Target, the cell division protein ZipA from a Xanthomonadales bacterium: MGYEKIVTLFIHAKDGQQFDWYMINTAAEKVGLEFGKDNIFHRYNGFGDDKQLIFLVANMLKPGVFQPDLRTTGLVFIMTLPATMPALDMWDTMFPVGERMAELLGGKLTDENHHIFSRQRIASMREEMREFDHQHHS

Starting design, a minibinder of 66 residues: MTERELRELLDYIEFKVDMIQKLLDYVRDDGFSDEFKRIAAAAAEDILEALARDLAQVRRALEEER

Backbone model:
């Protein structure tokens, strides 16, 4: 595997609702995600051959690609560490994108425990990322 | 722990089981790249660790009732 740490965020549809392809693709475009390899969304830093993956966004309802007839109740954002960028910079990109995308979809952003992010939890996550960078900066 | 709180925890456990199953469906699907499969597997393992902590919490709550 080669990954030391995985950071995930989840967007959940509210009771009785679903996200369709047009909602997801529209929200993704507004927050700067690129649809591509593996038929999922990616967020890159940089351009061209030098761009670096920050995180990816995939469908949680079933294995499958985003496509015109897709309906789902959940999305997962996945950030893997170590990477070619500092973990703090990656988190500071992924988390606001997750918040904005949840807002655009009318959904709820949570961690893997189905908890929304308090101000205190967000600060704790940023400190965790800073500590990871310190341990891996040499 | 209240009955409402225990019911919520069990719902979260069920959600994690579902998430793990869906991530592993990516791992089994030959239509996805090896890189994405490794990421999906790593994410599933991470969620499984969180699930194990939830189960320990349920067990502790049941022991406190005795």
């Amino acid at each position: 595997m080669g990954y030391e740490k995985i950071v995930t965020l989840f967007i959940h549809a509210k009771d009785g609702q679903q996200f369709d392809w047009y909602m997801i693709n529209t929200a993704a475009e507004k927050v700067g995600l690129e649809f591509g390899k593996d038929n999922i969304f990616h967020r890159y830093n940089g351009f061209g051959d030098d761009k670096q993956l920050i995180f990816l966004v995939a469908n949680m309802l079933k294995p499958g690609v985003f496509q015109p007839d897709l309906r789902t109740t959940g999305l997962v954002f996945i950030m893997t560490l170590p990477a070619t960028m500092p973990a703090l910079d990656m988190w500071d990109t992924m988390f606001p994108v997750g918040e904005r995308m949840a807002e655009l979809l009318g959904g709820k952003l949570t961690d893997e425990n189905h908890h929304i992010f308090s101000r205190q939890r967000i600060a704790s996550m940023r400190e965790e990322m800073r500590e990871f960078d310190h341990q891996h900066h040499s | 722990m209240t009955e409402r709180e225990l019911r919520e925890l069990l719902d979260y456990i069920e959600f994690k089981v579902d998430m793990i199953q869906k991530l592993l469906d990516y791992v089994r699907d030959d239509g996805f790249s090896d890189e994405f499969k490794r990421i999906a597997a790593a994410a599933a393992e991470d969620i499984l660790e969180a699930l194990a902590r939830d189960l320990a919490q349920v067990r502790r709550a049941l022991e406190e009732e005795r």

The site on ZipA is a patch of β-sheet bordered by loops. Its strands present a largely nonpolar surface that includes I6, F10, I40, L56, A58, V76 and I78. Around this lie the target's Y3, the charged pair K37 and D38, a loop from M60 to V65, and another carrying E112, N113 and H114.

The binder covers the site with two helices. The first contributes Y12, F15, K16, M19, K22, D25 and Y26, the second E35, F36, I39, A42, A43 and D46, and the connecting loop F32 and S33. All structures and binding outcomes described here are computed, and none comes from an assay.

Given the replacement I39L, the mutant is expected to fall short of the starting design in binding ZipA. In the second helix, I39 rests against the target's Y3, L56, I78 and T80, of which leucine retains only L56 and I78. The binder's F36, A43 and D46 also lose contacts. Since the two side chains are isomers, shape probably matters here as well as nonpolar bulk. The starting design remains the current lead.

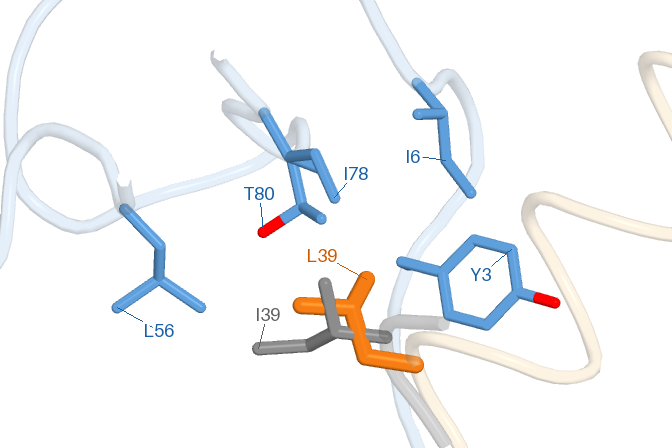
The I39L replacement, with the old side chain in gray, the new one in orange, and target residues Y3, I6, L56, I78 and T80 in blue. In every panel, a dashed line is a polar contact in that particular model; the description keeps to bonds found in a majority of the models.

Relative to the current lead, Y12L strengthens the predicted interaction. The tyrosine, in the first helix, leans on the target's H115, whereas leucine lies against N113 and H114. The binder's K16 also gains contact with the target's E112. The smaller side chain may let the helix settle more closely against this loop, and Y12L is carried forward.

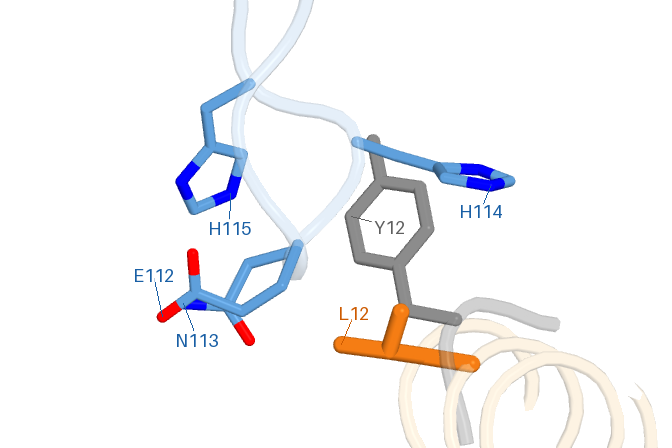
Y12L beside the target's E112, N113, H114 and H115.

The K22A and A43V mutant is predicted to be better able to bind the target. Alanine at 22 gives up most of the lysine's contact with ZipA's M60 and L61, while valine at 43 keeps the target's I78 and reaches T8 as well. Fuller coverage of the sheet could outweigh the contacts lost by the binder's K16, A42 and D46, although neither replacement can be credited alone. Both enter the current lead.

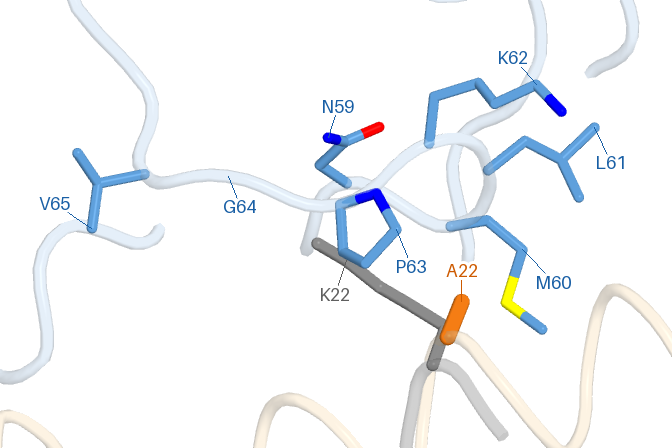
K22A and the target segment from N59 to V65.

With A22L and I39P, the mutant is expected to bind far more weakly than the current lead. It cannot be placed on the target reliably, so its contacts are unknown. Proline lacks the amide hydrogen that a helix needs, and it plausibly distorts the stretch where I39 meets ZipA's Y3, L56, I78 and T80. The leucine's share is unresolved, and neither replacement is kept.

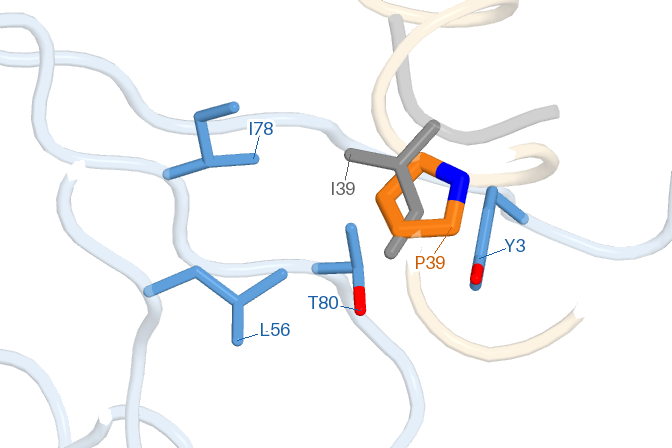
I39P with target residues Y3, L56, I78 and T80.

Compared with the current lead, K16F makes the modelled interaction much weaker. The lysine donates a hydrogen bond to the target's N113. Phenylalanine cannot do so and only grazes the neighbouring E112, while the binder's F36 loses touch with ZipA's A58. This polar edge of the site seems poorly suited to a purely nonpolar ring, and lysine stays.

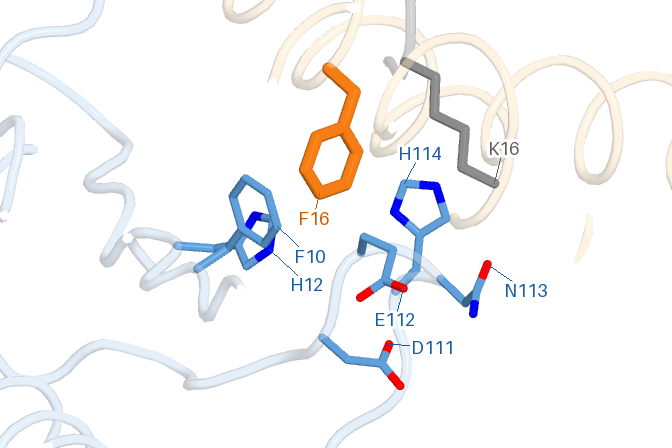
K16F near the target's F10, H12 and residues D111 to H114.

E35L together with A50R is predicted to leave the binder less able to engage ZipA. The pair trades salt bridges along the second helix: E35 loses its link to the target's K37, and R50 forms one with the target's E112. The leucine merely brushes ZipA's Y3, and the binder's F36 and V43 lose some contact with the sheet. The new ion pair apparently does not cover these losses, so the current lead stands.

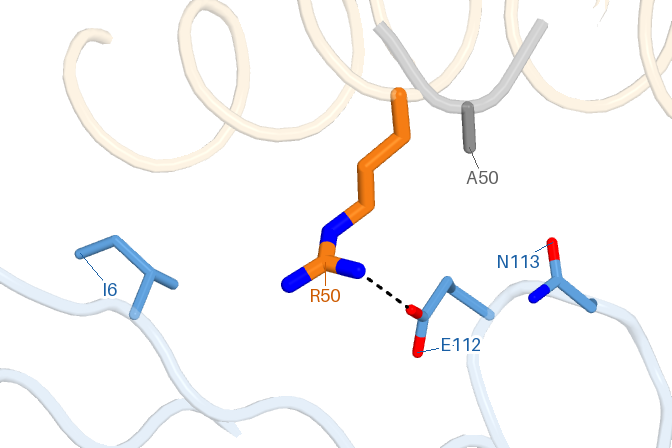
A50R with the target's I6, E112 and N113.

Given F15I, K16I and A42E, binding is expected to fall far below that of the current lead. F15 spans the target's H12, L61 and H114, but isoleucine reaches only H114. At position 16, the hydrogen bond to ZipA's N113 disappears with nothing lasting in its place. Glutamate at 42 keeps contact with the target's I6, though it brings a charge to a nonpolar partner. Any of these could contribute, and all are dropped.

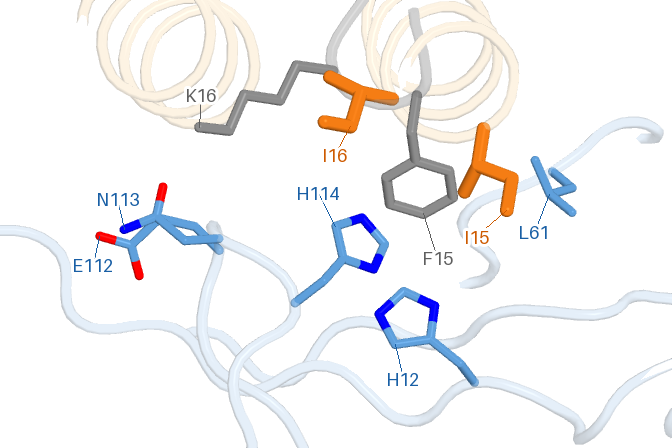
F15I and K16I among target residues H12, L61, E112, N113 and H114.

Against the current lead, K16Y, L23Y and F36L greatly weaken the computed interaction. Tyrosine at 16 preserves a hydrogen bond to the target's N113 and also bonds to the backbone of E112. The visible losses are mainly nonpolar: position 23 loosens from ZipA's M60, and leucine at 36 keeps the target's D38 but no longer reaches I40, L56 or A58. Added polar contact seems unable to make up for poorer packing, and the mutant is set aside.

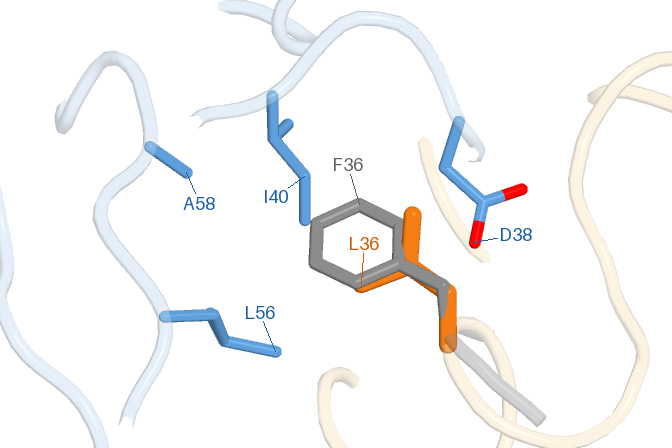
F36L with the target's D38, I40, L56 and A58.

The mutant carrying F15K, K16P and R38Q is modelled as a poorer binder than the current lead. Positions 15 and 16 now both lie against the target's H114, having lost their packing with H12 and L61 and the hydrogen bond to N113. Binder position 38 stays at the fringe. Proline may also strain the first helix, and the contacts do not explain why the penalty is smaller than for K16F alone. None of these replacements is retained.

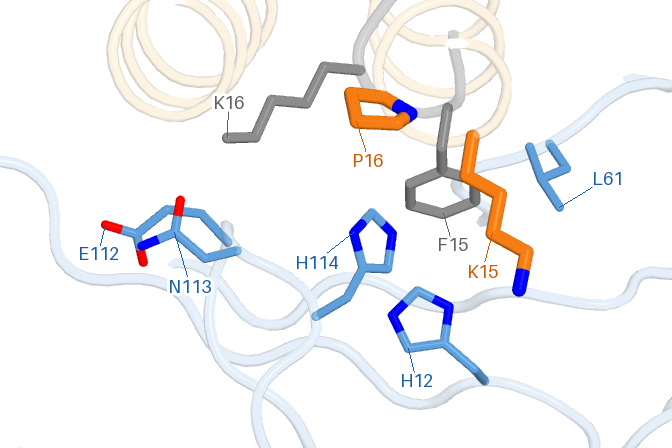
F15K and K16P with target residues H12, L61, E112, N113 and H114.

With L23F, I39L and A42V, the mutant is expected to trail the current lead in binding. Position 23 shifts from the target's M60 to V76 and I78, and valine at 42 adds ZipA's Y3. Leucine at 39, however, misses the target's L56 and T80, and the binder's F36 and V43 lose contact with the target's A58 and T8, respectively. I39L is a likely contributor, given its earlier effect alone. The current lead is unchanged.

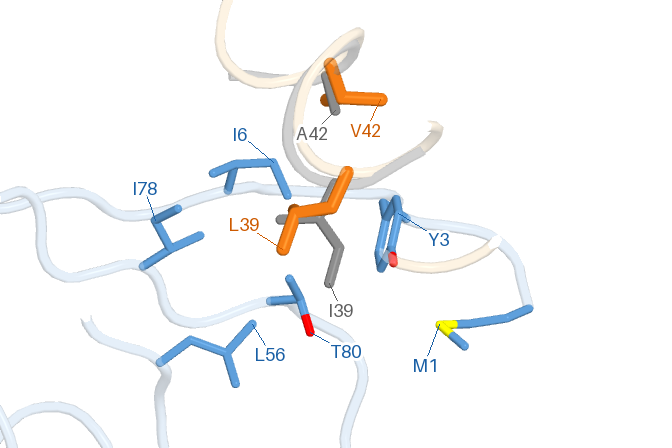
I39L and A42V beside the target's Y3, I6, L56, I78 and T80.

Relative to the current lead, Y26I, F36A and E45R make the predicted interaction far weaker. Isoleucine at 26 touches the target's G64 but cannot reproduce the tyrosine's hydrogen bond to the backbone of N59. Alanine at 36 is too short to reach ZipA's I40, L56 and A58, and position 45 makes no sustained contact in either form. The loss of the F36 ring again accompanies a large decline, though Y26I may share the responsibility. The mutant is discarded.

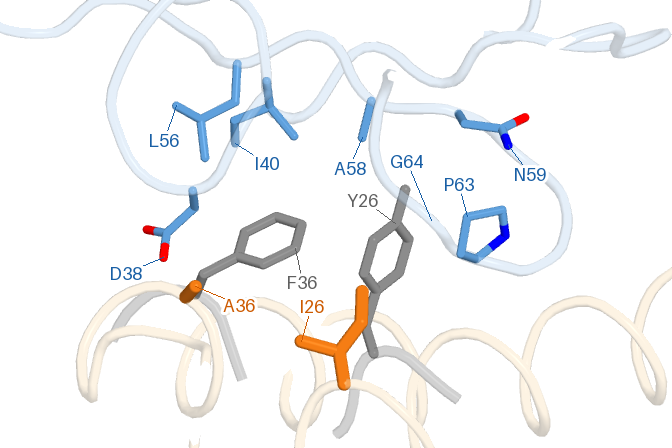
F36A and Y26I with target residues D38, I40, L56, A58, N59 and G64.

F32N, V43K and E45Y together are predicted to reduce the binder's ability to hold the target. Asparagine at 32 surrenders most of the ring's contact with ZipA's D38 and V65. Lysine at 43 touches the target's I6 and forms a hydrogen bond to T8, but leaves I78, while position 45 stays out of contact. The binder's F36, I39 and A42 also lose nonpolar partners, which suggests that the second helix sits less well. These replacements are not adopted.

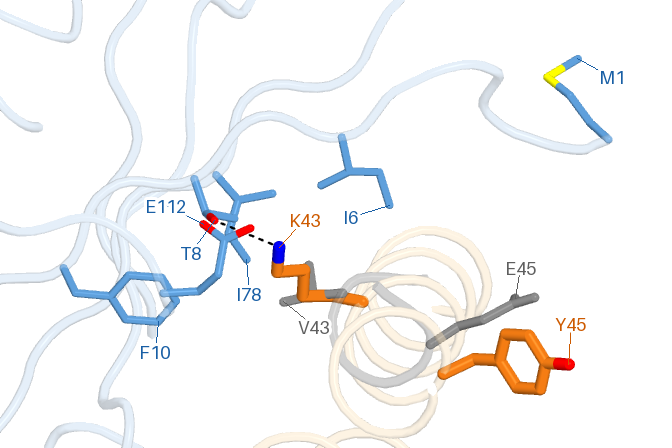
V43K and E45Y, shown with the target's I6, T8, F10, I78 and E112.

Given M19F, A22S and D46K, the mutant is expected to surpass the current lead in binding. Phenylalanine at 19 keeps the methionine's contacts with the target's F10 and M60 and extends to V76. Serine at 22 forms a hydrogen bond to the backbone of ZipA's M60 and rests against L61, both of which alanine only skims. At 46, an aspartate that scarcely meets the target's I6 gives way to a lysine that lies along I6 and T8 and forms a salt bridge with E112.

Lysine seems well matched to this mixed surface, since its methylene groups can pack while its charged tip finds a carboxylate. The gain cannot be assigned to any single replacement, and all three pass into the current lead.

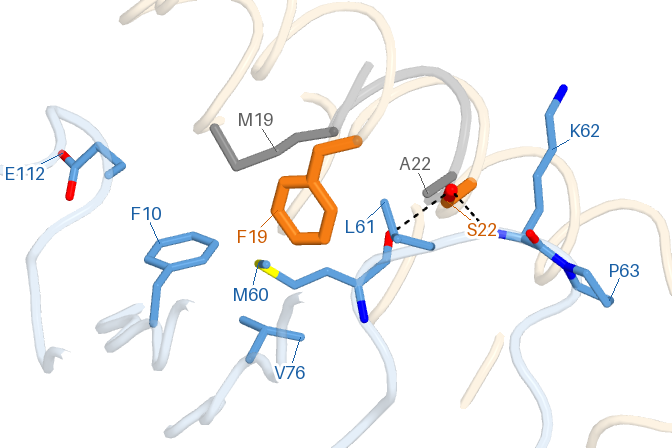
M19F and A22S with target residues F10, M60, L61, K62 and V76.

Compared with the current lead, I13V, S22A and R38K leave the computed interaction about as strong. Binder position 13 has no lasting contact with ZipA, and position 38 only grazes the target's Y3 before and after. Alanine at 22 still touches the target's L61 but loses the hydrogen bond to M60, so that bond is probably not the main source of the preceding gain. The current lead is retained, with its serine.

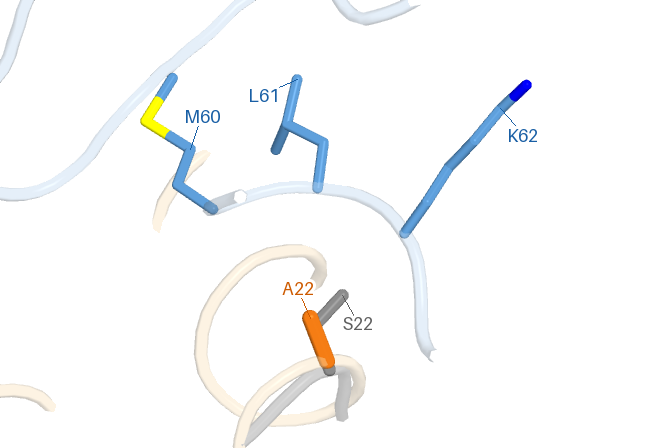
S22A beside the target's M60, L61 and K62.

The F32K and R38K mutant is predicted to bind about as well as the current lead. In the connecting loop, lysine at 32 maintains contact with the target's D38 and gives up V65, while position 38 remains marginal. An aromatic ring thus appears dispensable at 32, perhaps because a long, positive side chain is also a reasonable neighbour for an aspartate. Neither replacement is taken up.

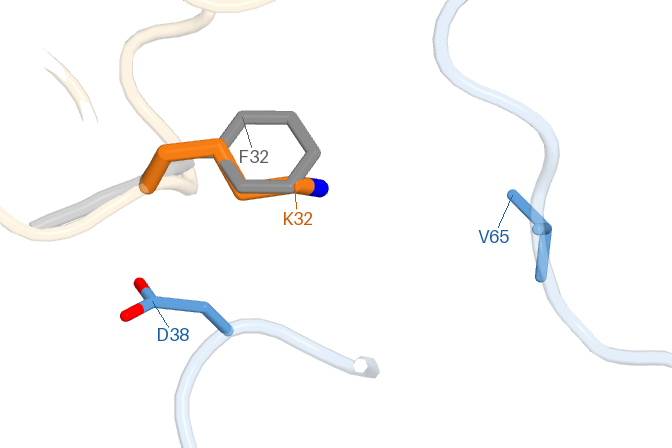
F32K with target residues D38 and V65.

With G31E, the mutant is expected roughly to equal the current lead in binding. The loop glycine makes only glancing contact with ZipA's D38, and glutamate does little more, brushing D38 and V65. The position seems peripheral enough to accept both a side chain and a charge. Glycine is kept.

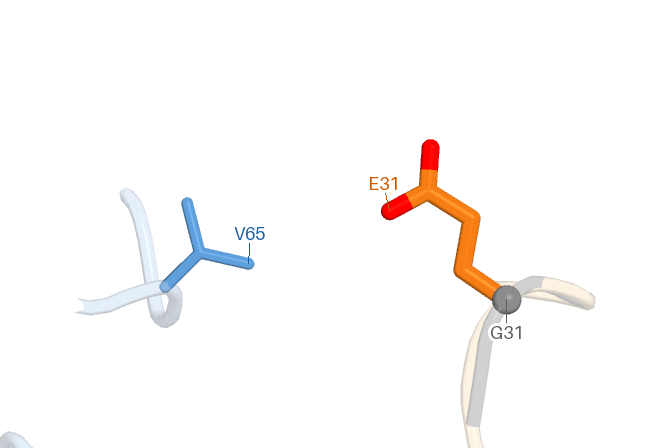
G31E near the target's V65.

Relative to the current lead, L12Y, S33A and I39A make the modelled interaction much weaker. The restored tyrosine touches the target's H114 but not N113, and the binder's F15 and K16 lose their hold on that loop. Alanine at 33 keeps the backbone hydrogen bond to ZipA's D38 but forfeits the one made by the hydroxyl. Alanine at 39 loses the target's I78 and hardly reaches Y3 and T80. Losses in both helices and the loop probably add up, and the mutant is rejected.

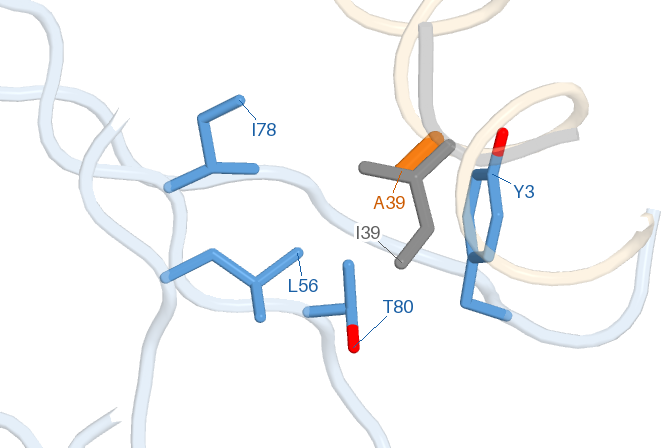
I39A with the target's Y3, L56, I78 and T80.

D25S is predicted to leave the binder about as able to bind ZipA as before. The aspartate lies against the target's K62 and forms a salt bridge with it, whereas serine scarcely reaches that lysine. An ion pair at the rim of an interface competes with water, which may be why its removal costs so little. The current lead keeps D25.

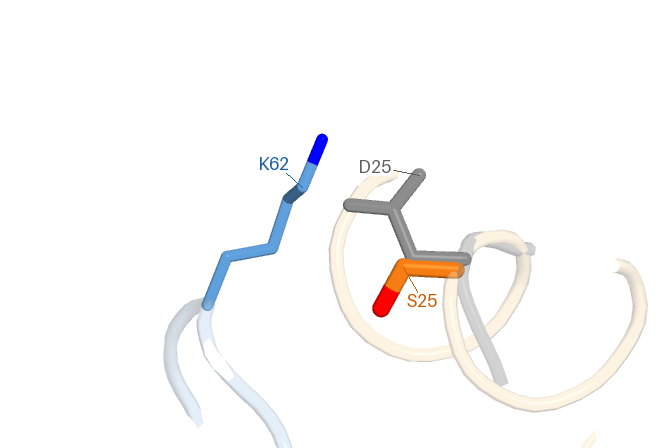
D25S beside target residue K62.

Given R38K alone, the mutant is expected to bind on a par with the current lead. Both side chains are positive, and both make only slight contact with the target's Y3. This agrees with the two earlier mutants that contain the same replacement, and arginine stays.

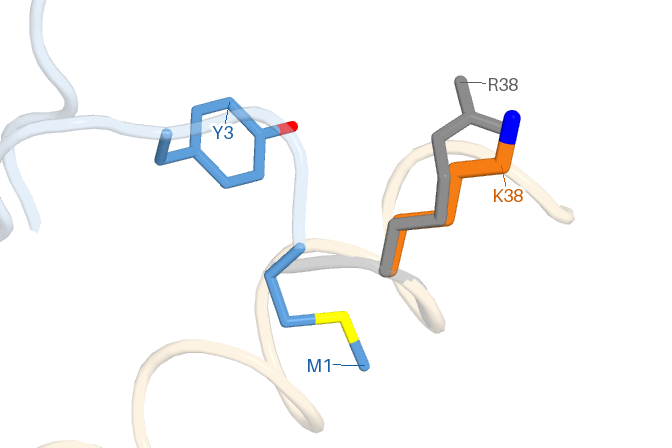
R38K with the target's M1 and Y3.

The best design overall carries Y12L, M19F, K22S, A43V and D46K relative to the start. It is predicted to bind far better than the starting design, and its interface is modelled with confidence.

Its sequence is: MTERELRELLDLIEFKVDFIQSLLDYVRDDGFSDEFKRIAAAVAEKILEALARDLAQVRRALEEER

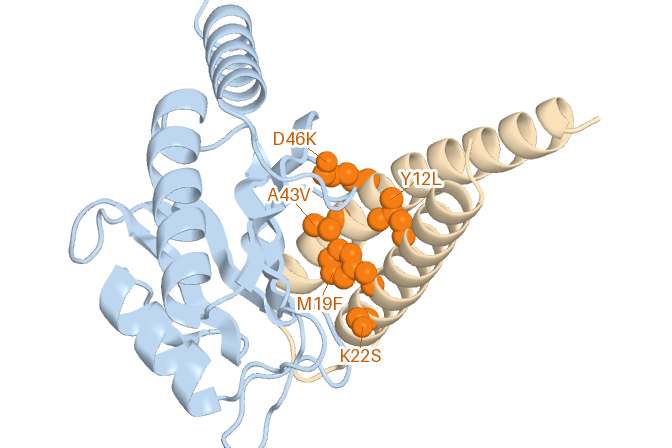
The whole final complex, with ZipA in pale blue, the binder in pale orange, and the side chains that differ from the start as orange spheres.

Against this target, the predictions favor a binder that covers the sheet with closely fitting nonpolar side chains. In the second helix, these are phenylalanine at 36, over ZipA's I40 and L56, and isoleucine at 39, against its Y3, I78 and T80. Even leucine is a poorer choice at 39. In the first helix, phenylalanines at 15 and 19 meet the target's F10 and M60. Valine at 43, on the target's I78, and lysine at 46, reaching its E112, also belong to the favored design. Of these positions only 39 is varied alone, so the evidence for the others comes from combined replacements.

At the edges, the clearest preferences are for leucine over tyrosine at 12 and lysine over phenylalanine at 16, both facing the target loop around N113. The binder's Y26, S33 and E35 supply polar links to ZipA's N59 backbone, D38 and K37, respectively, and seem worth preserving, although each is replaced only alongside other residues. Binder positions 13, 22, 25, 31, 32 and 38 each tolerate at least one alternative, and neither the hydrogen bond from S22 nor the salt bridge from D25 appears essential. The predictions weigh against shrinking the side chains at 15, 36 or 39, placing proline in either helix, and gaining a polar contact at the expense of nonpolar packing on the sheet.